# Side-chain substitutions in a nanobody against an Algibacter DUF3857 protein

Target, a DUF3857 domain-containing protein from Algibacter: MKLTSLLLTLCFSLTVFAQDYHFGKVSKEELQEKFNPLDSSASATYLYKYRKSFYEYVEPSGFRLVTEVHERIKIYNQEGFDYATKTNRLSTSGGSDEEIRNLKAYTYHLVNGKVEETKLSKDGIFKTELSKYTNEYKFTMPDIKPGCIVEYKYRVNSPIYI

Starting nanobody, numbered sequentially along the chain: QVQLQESGGGLVMTGGSLRLSCAVSGRTYSVLYIAWFRQAPGKEREFVSGMNWPKGKTYSADSVKDRFTISRDKTKNTVYLQMNSLKPEDTAVYYCAASFSAGAKDRYPPSYYYYWGQGTQVTVSS

The predicted pose of the binder on its target:
Amino acid sequence: MKLTSLLLTLCFSLTVFAQDYHFGKVSKEELQEKFNPLDSSASATYLYKYRKSFYEYVEPSGFRLVTEVHERIKIYNQEGFDYATKTNRLSTSGGSDEEIRNLKAYTYHLVNGKVEETKLSKDGIFKTELSKYTNEYKFTMPDIKPGCIVEYKYRVNSPIYI
Amino acid sequence: QVQLQESGGGLVMTGGSLRLSCAVSGRTYSVLYIAWFRQAPGKEREFVSGMNWPKGKTYSADSVKDRFTISRDKTKNTVYLQMNSLKPEDTAVYYCAASFSAGAKDRYPPSYYYYWGQGTQVTVSS
Repeated sequence: MKLTSLLLTLCFSLTVFAQDYHFGKVSKEELQEKFNPLDSSASATYLYKYRKSFYEYVEPSGFRLVTEVHERIKIYNQEGFDYATKTNRLSTSGGSDEEIRNLKAYTYHLVNGKVEETKLSKDGIFKTELSKYTNEYKFTMPDIKPGCIVEYKYRVNSPIYI
Repeated sequence: QVQLQESGGGLVMTGGSLRLSCAVSGRTYSVLYIAWFRQAPGKEREFVSGMNWPKGKTYSADSVKDRFTISRDKTKNTVYLQMNSLKPEDTAVYYCAASFSAGAKDRYPPSYYYYWGQGTQVTVSS
């Protein structure tokens, strides 16, 4: 029984370390964390930061470049609040514009021992023309407080010029 | 950090006008709301007038909406409160406040504002 007991302990330890960063699955433990153990002075920490680019065929436009973004950020204090605002500069060109699509964004809090969420609404999304070649797409996460987690994912669709 | 500096307070007679200024400096990139609050002696801090900073849309408490006007100069990063037809009940310390995010349902409580100026006294005499 000792060998089987050791293997179970090892498997249990390995499963604890293999945390899954599926979108929206924010844990109580992540919200309870008071500081970054690798840098106790950090005002915010990227718990997950993912970016992937690939080509996609879409009728009738043909191929486009798609960039998927998923970030989960722990904000420890007020100095970290700037991390709750994301800005993307999108190129524009004669009817062929970069676009942000499929934006999903939530702010998470621990309230009375429960994980609660606040969804980003249109009031926090800003689209501004910076020039005839550049648009700004900015979103500001809702309901930020010290200790919250913000999480968002979206794709950037970039047309390909031939 | 965002820093807020109020100015323009003072003594004014009933029926008079006063213009408050709020200079906003520091890391203003993420500012969503800028608002004026006031606090009379022995009372809670109350919302007066505010603005969605990037969009310029304004909102005011019903008690002042026909007398007070909030405006901005984005080139100076300054917000103004024009106060007309002042009454003795408008006597208070006026605070400028900023928030990086809207609350889920409400942007009027002081608890949604994490950045505050030092305040400027407005006194309306009879």

All structures and effects on binding here are computed predictions, not measurements.

## p.Arg27Thr and p.Tyr112Trp

Problem: Binder Arg27 rests against target Asp82, while binder Tyr112 grazes target Asp143. What do threonine at 27 and tryptophan at 112 do?

Solution: Predicted affinity falls, so the starting design remains the running best. The variant has no reliable placement. Losing a positive charge near the aspartate may matter, but so may the larger ring.

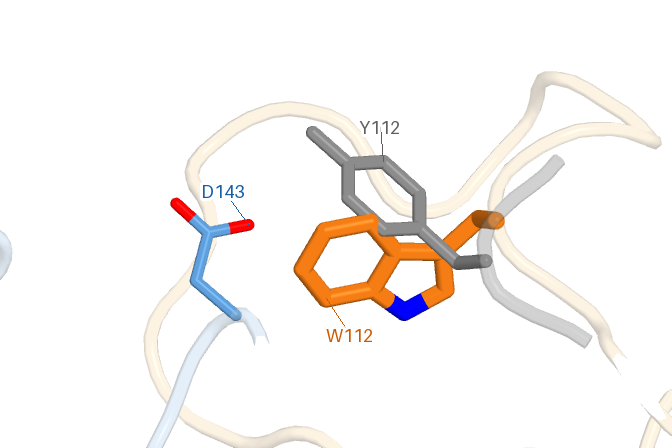
p.Tyr112Trp beside target Asp143, with the old side chain gray, the new one orange and target residues blue. Throughout, dashed lines are the polar contacts of just the one model drawn; the description keeps to bonds found in a majority of the models.

## p.Ala104Asn

Problem: Binder Ala104, in CDR3, has no consistent target contact. How does a polar asparagine fare there?

Solution: It scores below the running best and is dropped. The modelled pose is uncertain, so contacts offer no explanation.

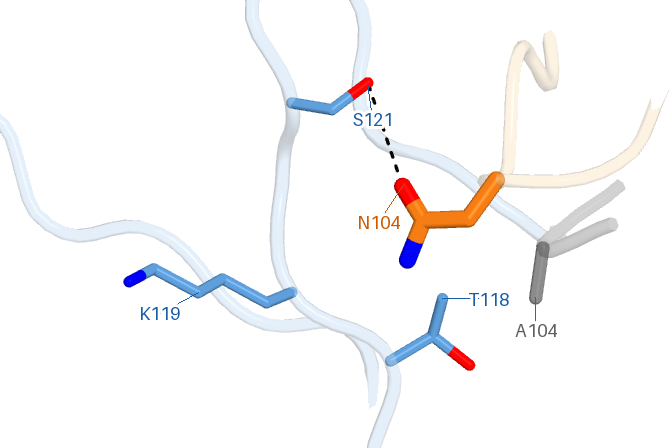
p.Ala104Asn with target Thr118, Lys119 and Ser121.

## p.Tyr29Phe and p.Tyr114Phe

Problem: Binder Tyr29 lies against target Thr85 and Thr87, hydrogen-bonding to Thr87 and, through backbone, Lys138. Binder Tyr114 contacts target Gln78, Phe81 and Pro146, with a backbone bond to Gln78. What if both lose their hydroxyls?

Solution: Computed binding goes down, and neither substitution is kept. No dependable pose emerges. The bond to Thr87 plausibly needs the hydroxyl, though either substitution could be responsible.

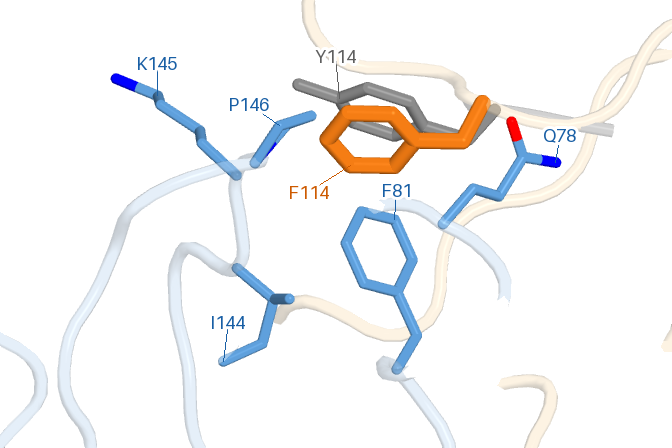
p.Tyr114Phe with target Gln78, Phe81, Ile144 and Pro146.

## p.Arg27Lys and p.Ser101Leu

Problem: Binder Arg27 touches target Asp82. Binder Ser101 sits against target Ile144 and hydrogen-bonds to the backbone there and at Asp143. What follows from lysine at 27 and leucine at 101?

Solution: The pair is predicted to impair binding and is set aside. Its placement is unclear. Lysine preserves the charge, whereas leucine adds bulk and removes a hydroxyl, making it the likelier, though unproven, cause.

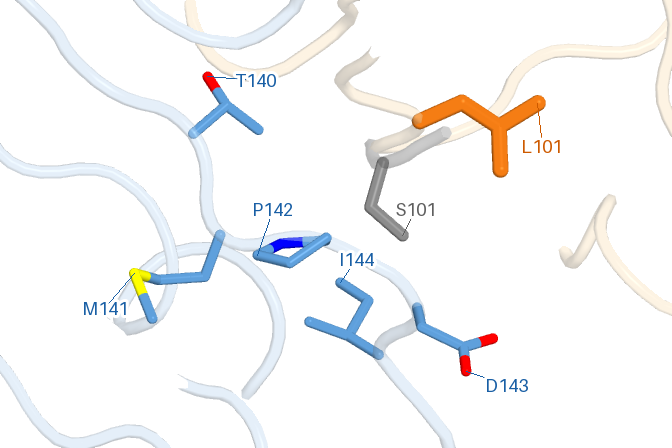
p.Ser101Leu, overlaid on the starting pose, beside target Thr140 through Ile144.

## p.Arg27Glu and p.Leu32Lys

Problem: Binder Arg27 meets target Asp82, and binder Leu32 meets target Phe126. How do glutamate at 27 and lysine at 32 compare?

Solution: Predicted affinity falls, leaving the running best unchanged. The pose is unresolved. Glutamate could repel the aspartate, and lysine could suit the hydrophobic ring poorly.

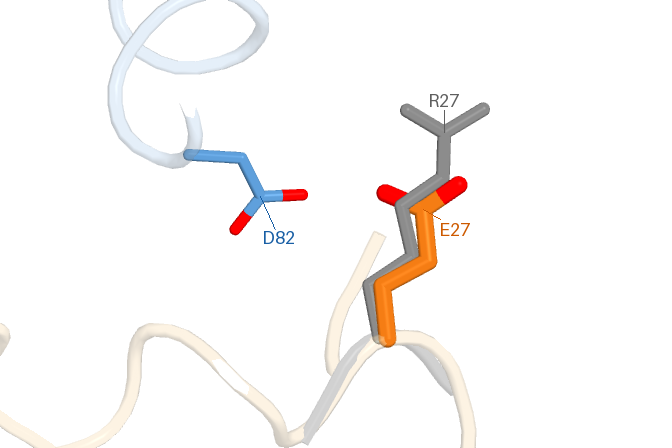
p.Arg27Glu, overlaid on the starting pose, beside target Asp82.

## p.Leu32Val and p.Ala104Asn

Problem: Binder Leu32 leans on target Phe126, and binder Ala104 lacks a steady partner. What happens with valine at 32 and asparagine at 104?

Solution: Computed binding goes up, and this becomes the running best. Val32 touches target Phe126 and Thr140, while Asn104 brushes target Ser121. Binder Asn52 and Gly103 gain hydrogen bonds to target Asp123 and Ser121, respectively, although binder Phe100 and Tyr115 each give up a contact. Asn104 alone scores below the start, so the gain presumably needs the compact valine, alone or in combination.

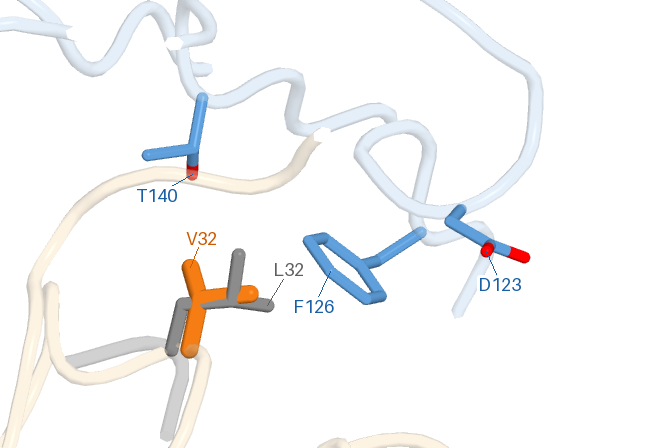
p.Leu32Val with target Asp123, Phe126 and Thr140.

## p.Ser101Phe and p.Tyr114Phe

Problem: Binder Ser101 now touches target Pro142 and bonds to the backbone of Asp143 and Ile144. Binder Tyr114 still meets target Gln78, Phe81 and Pro146. What does phenylalanine at both positions do?

Solution: The variant scores far below the running best and is discarded. It cannot be placed with confidence. A ring at 101 may crowd the target loop, but the missing hydroxyl at 114 could also contribute.

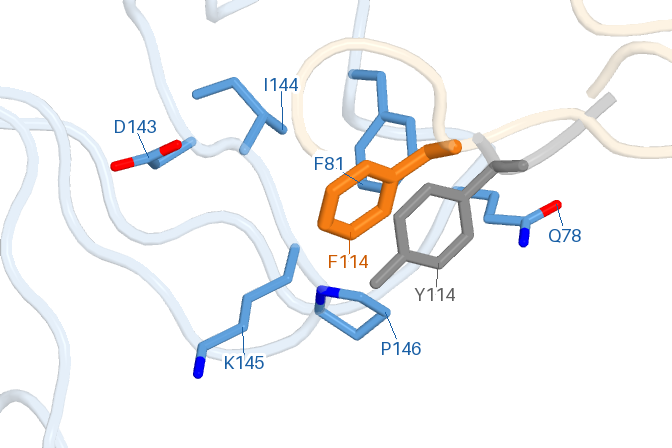
p.Tyr114Phe with target Gln78, Phe81 and Asp143 through Pro146.

## p.Lys55Trp and p.Tyr112Gln

Problem: Binder Lys55 bonds to the backbone of target Lys122 and Ile125 and touches Asp123 and Phe126. Binder Tyr112 contacts target Asp143 and bonds to its backbone. How do tryptophan at 55 and glutamine at 112 fare?

Solution: Predicted affinity falls sharply, and neither is retained. With no trustworthy pose, one can only suspect the loss of lysine's flexible hydrogen-bond donor, tyrosine's ring, or both.

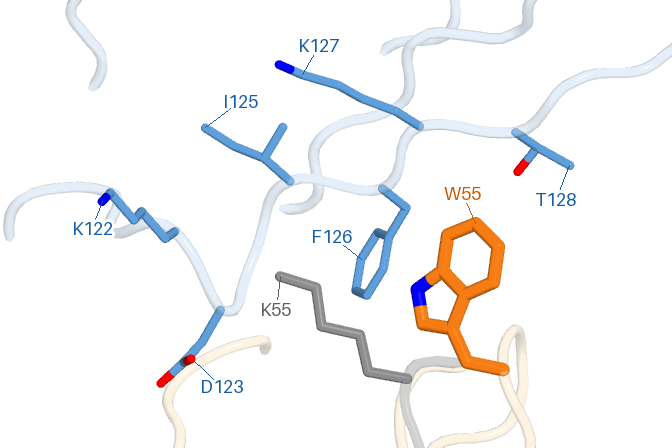
p.Lys55Trp with target Lys122, Asp123, Ile125 and Phe126.

## p.Ser30Arg

Problem: Binder Ser30 hydrogen-bonds to target Asp82 and Thr85. What does arginine do here?

Solution: It is predicted to impair binding, so serine stays. Arg30 forms a salt bridge with Asp82, but the bond to Thr85 disappears. Binder Tyr29 loses its bond to target Thr87, and binder Tyr114 its bond to target Gln78. The new charge pair apparently does not repay these losses.

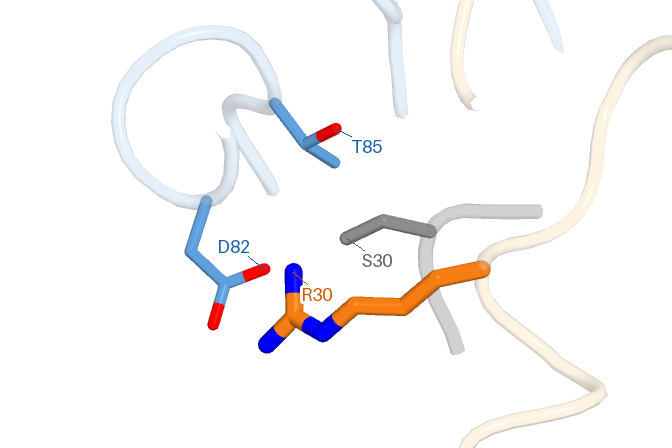
p.Ser30Arg with target Asp82 and Thr85.

## p.Ser30Tyr and p.Phe100Leu

Problem: Binder Ser30 bonds to target Asp82 and Thr85, and binder Phe100 rests on target Phe81. What comes of tyrosine at 30 and leucine at 100?

Solution: Computed binding goes up strongly, and both are carried forward. Tyr30 lies across Asp82 and Thr85, while Leu100 lightly touches target Phe81, Asp82, Thr140 and Ile144. Binder Ser101 trades contact with target Pro142 for Ile144. A broad ring and a smaller residue at 100 may fit this surface better, though their shares cannot be separated.

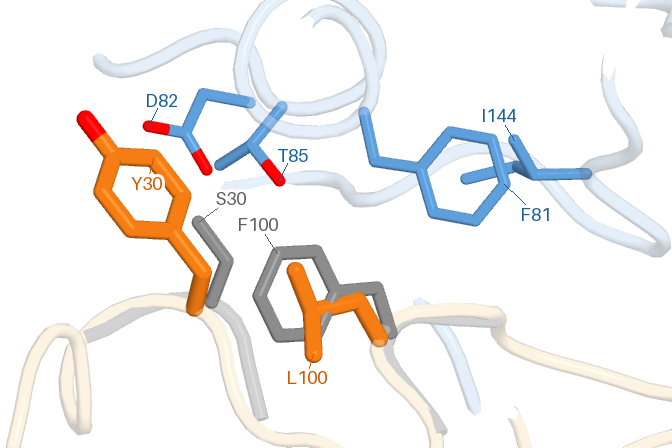
p.Phe100Leu and p.Ser30Tyr with target Phe81, Asp82, Thr85 and Ile144.

## p.Tyr33Phe

Problem: Binder Tyr33 just reaches target Asp123. What changes with phenylalanine?

Solution: Predicted affinity is about level, and the running best keeps tyrosine. Phe33 has no consistent contact, suggesting that the hydroxyl contributes little in this design.

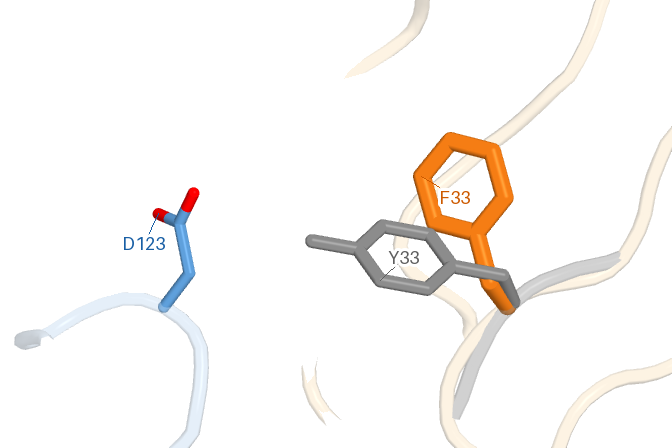
p.Tyr33Phe beside target Asp123.

## p.Tyr30Leu and p.Tyr115Phe

Problem: Binder Tyr30 covers target Asp82 and Thr85, and binder Tyr115 sits against target Gln78. How do leucine at 30 and phenylalanine at 115 compare?

Solution: The variant scores far below the running best and is not adopted. Leu30 keeps only Thr85, and Phe115 scarcely reaches Gln78. Binder Tyr29 also loses hydrogen bonds to target Thr87 and Glu136. Either original tyrosine may suit these polar surfaces better, and the ring at 30 may help position its neighbour.

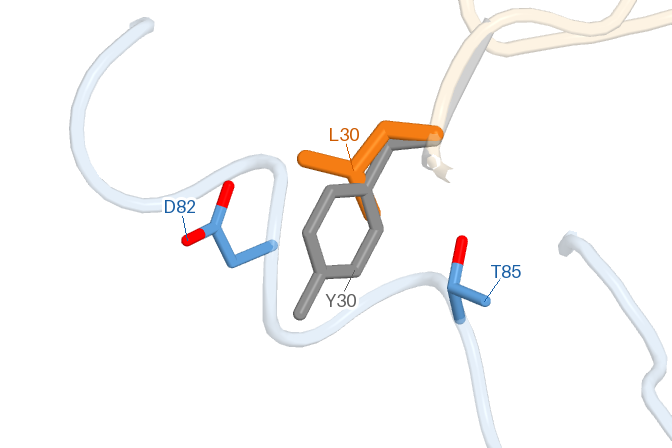
p.Tyr30Leu with target Asp82 and Thr85.

## p.Pro109Ser

Problem: Binder Pro109, in CDR3, makes no lasting target contact. What does serine do there?

Solution: It is predicted to improve binding greatly, giving a new running best. Ser109 has no steady contact either. However, binder Tyr33 now bonds to target Asp123, binder Ala102 meets target Thr140, and binder Asp106 bonds to the backbone of target Asp143. Binder Arg27 loses its packing against target Asp82. Removing proline's backbone constraint may let the loop settle more favorably.

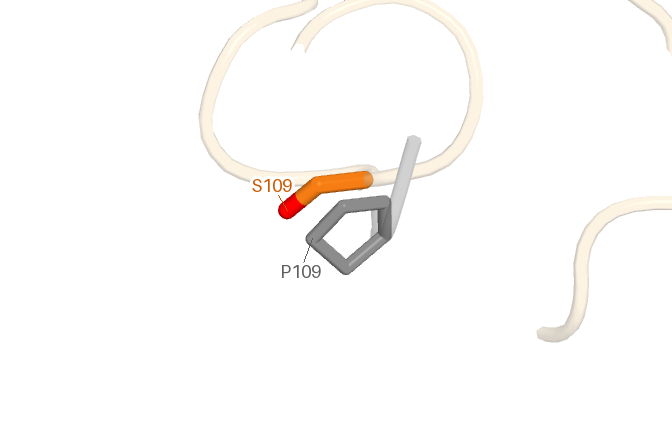
p.Pro109Ser, with no target residue near enough to be drawn.

## p.Ser101Glu

Problem: Binder Ser101 touches target Ile144 and bonds to the backbone of Asp143 and Ile144. What happens with glutamate?

Solution: Computed binding goes down steeply, so serine remains. Glu101 preserves the backbone bonds but brings negative charge close to Asp143. Binder Asn104 and Asp106 lose their bonds to target Ser121 and Asp143, respectively. Repulsion may contribute, as may size, since the variants carrying leucine or phenylalanine here also score below their parents.

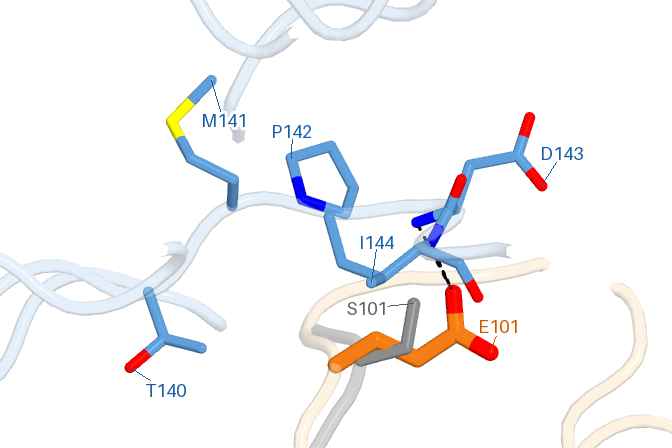
p.Ser101Glu beside target Thr140 through Ile144.

## p.Gly103Pro and p.Tyr115Leu

Problem: Binder Gly103 skims target Ser121, Pro142 and Asp143, while binder Tyr115 contacts target Gln78. What do proline at 103 and leucine at 115 bring?

Solution: Predicted affinity falls markedly, and the running best stands. Pro103 presses against target Asp123, and Leu115 only grazes Gln78. Binder Tyr33, Asn52 and Lys55 lose hydrogen bonds to target Asp123 or Lys122. Proline may disturb this polar network, although the substitution at 115 could share the blame.

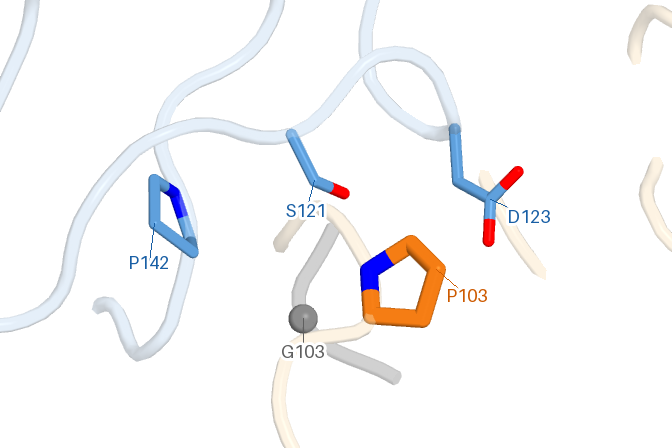
p.Gly103Pro with target Ser121, Asp123 and Pro142.

## The final design

The overall best carries p.Ser30Tyr, p.Leu32Val, p.Phe100Leu, p.Ala104Asn and p.Pro109Ser. Its predicted binding is far above the start's, and its interface is modelled confidently.

Final sequence: QVQLQESGGGLVMTGGSLRLSCAVSGRTYYVVYIAWFRQAPGKEREFVSGMNWPKGKTYSADSVKDRFTISRDKTKNTVYLQMNSLKPEDTAVYYCAASLSAGNKDRYSPSYYYYWGQGTQVTVSS

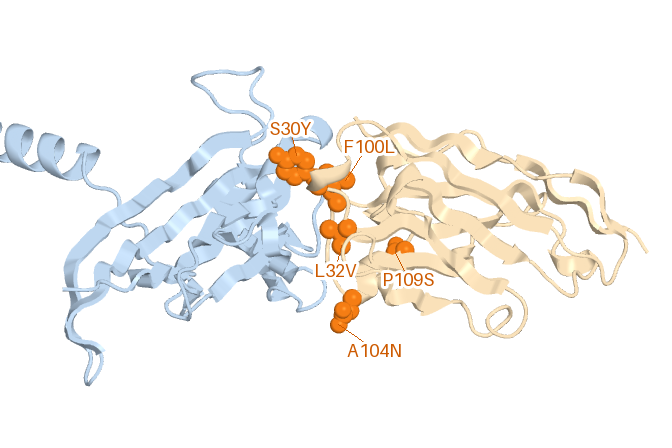
The final complex, with the target pale blue, the binder pale orange and substituted side chains as orange spheres.

## What this target wants

Along the target's Gln78–Thr87 stretch, the predictions favor binder tyrosines at 29, 30, 114 and 115, which combine broad rings with polar groups. Binder Arg27 supplies a salt bridge to target Asp82. Moderate hydrophobic side chains appear to suit the target's aromatics, with binder Leu100 on Phe81 and binder Val32 on Phe126. Many of these preferences rest on paired substitutions and remain tentative.

At the target's loops, the predictions favor hydrogen-bonding partners. Binder Tyr33, Asn52, Lys55, Asn104 and Arg107 engage target Ser121–Ile125, while binder Ser101, Asp106 and Tyr112 engage target Asp143–Lys145. They also favor serine over proline at binder position 109, despite its lack of direct contact.

The predictions argue against bulk or negative charge at binder position 101, arginine at 30 and, less certainly, proline at 103 or lysine at 32. Above all, they disfavor gaining one attractive contact at the expense of the surrounding hydrogen bonds.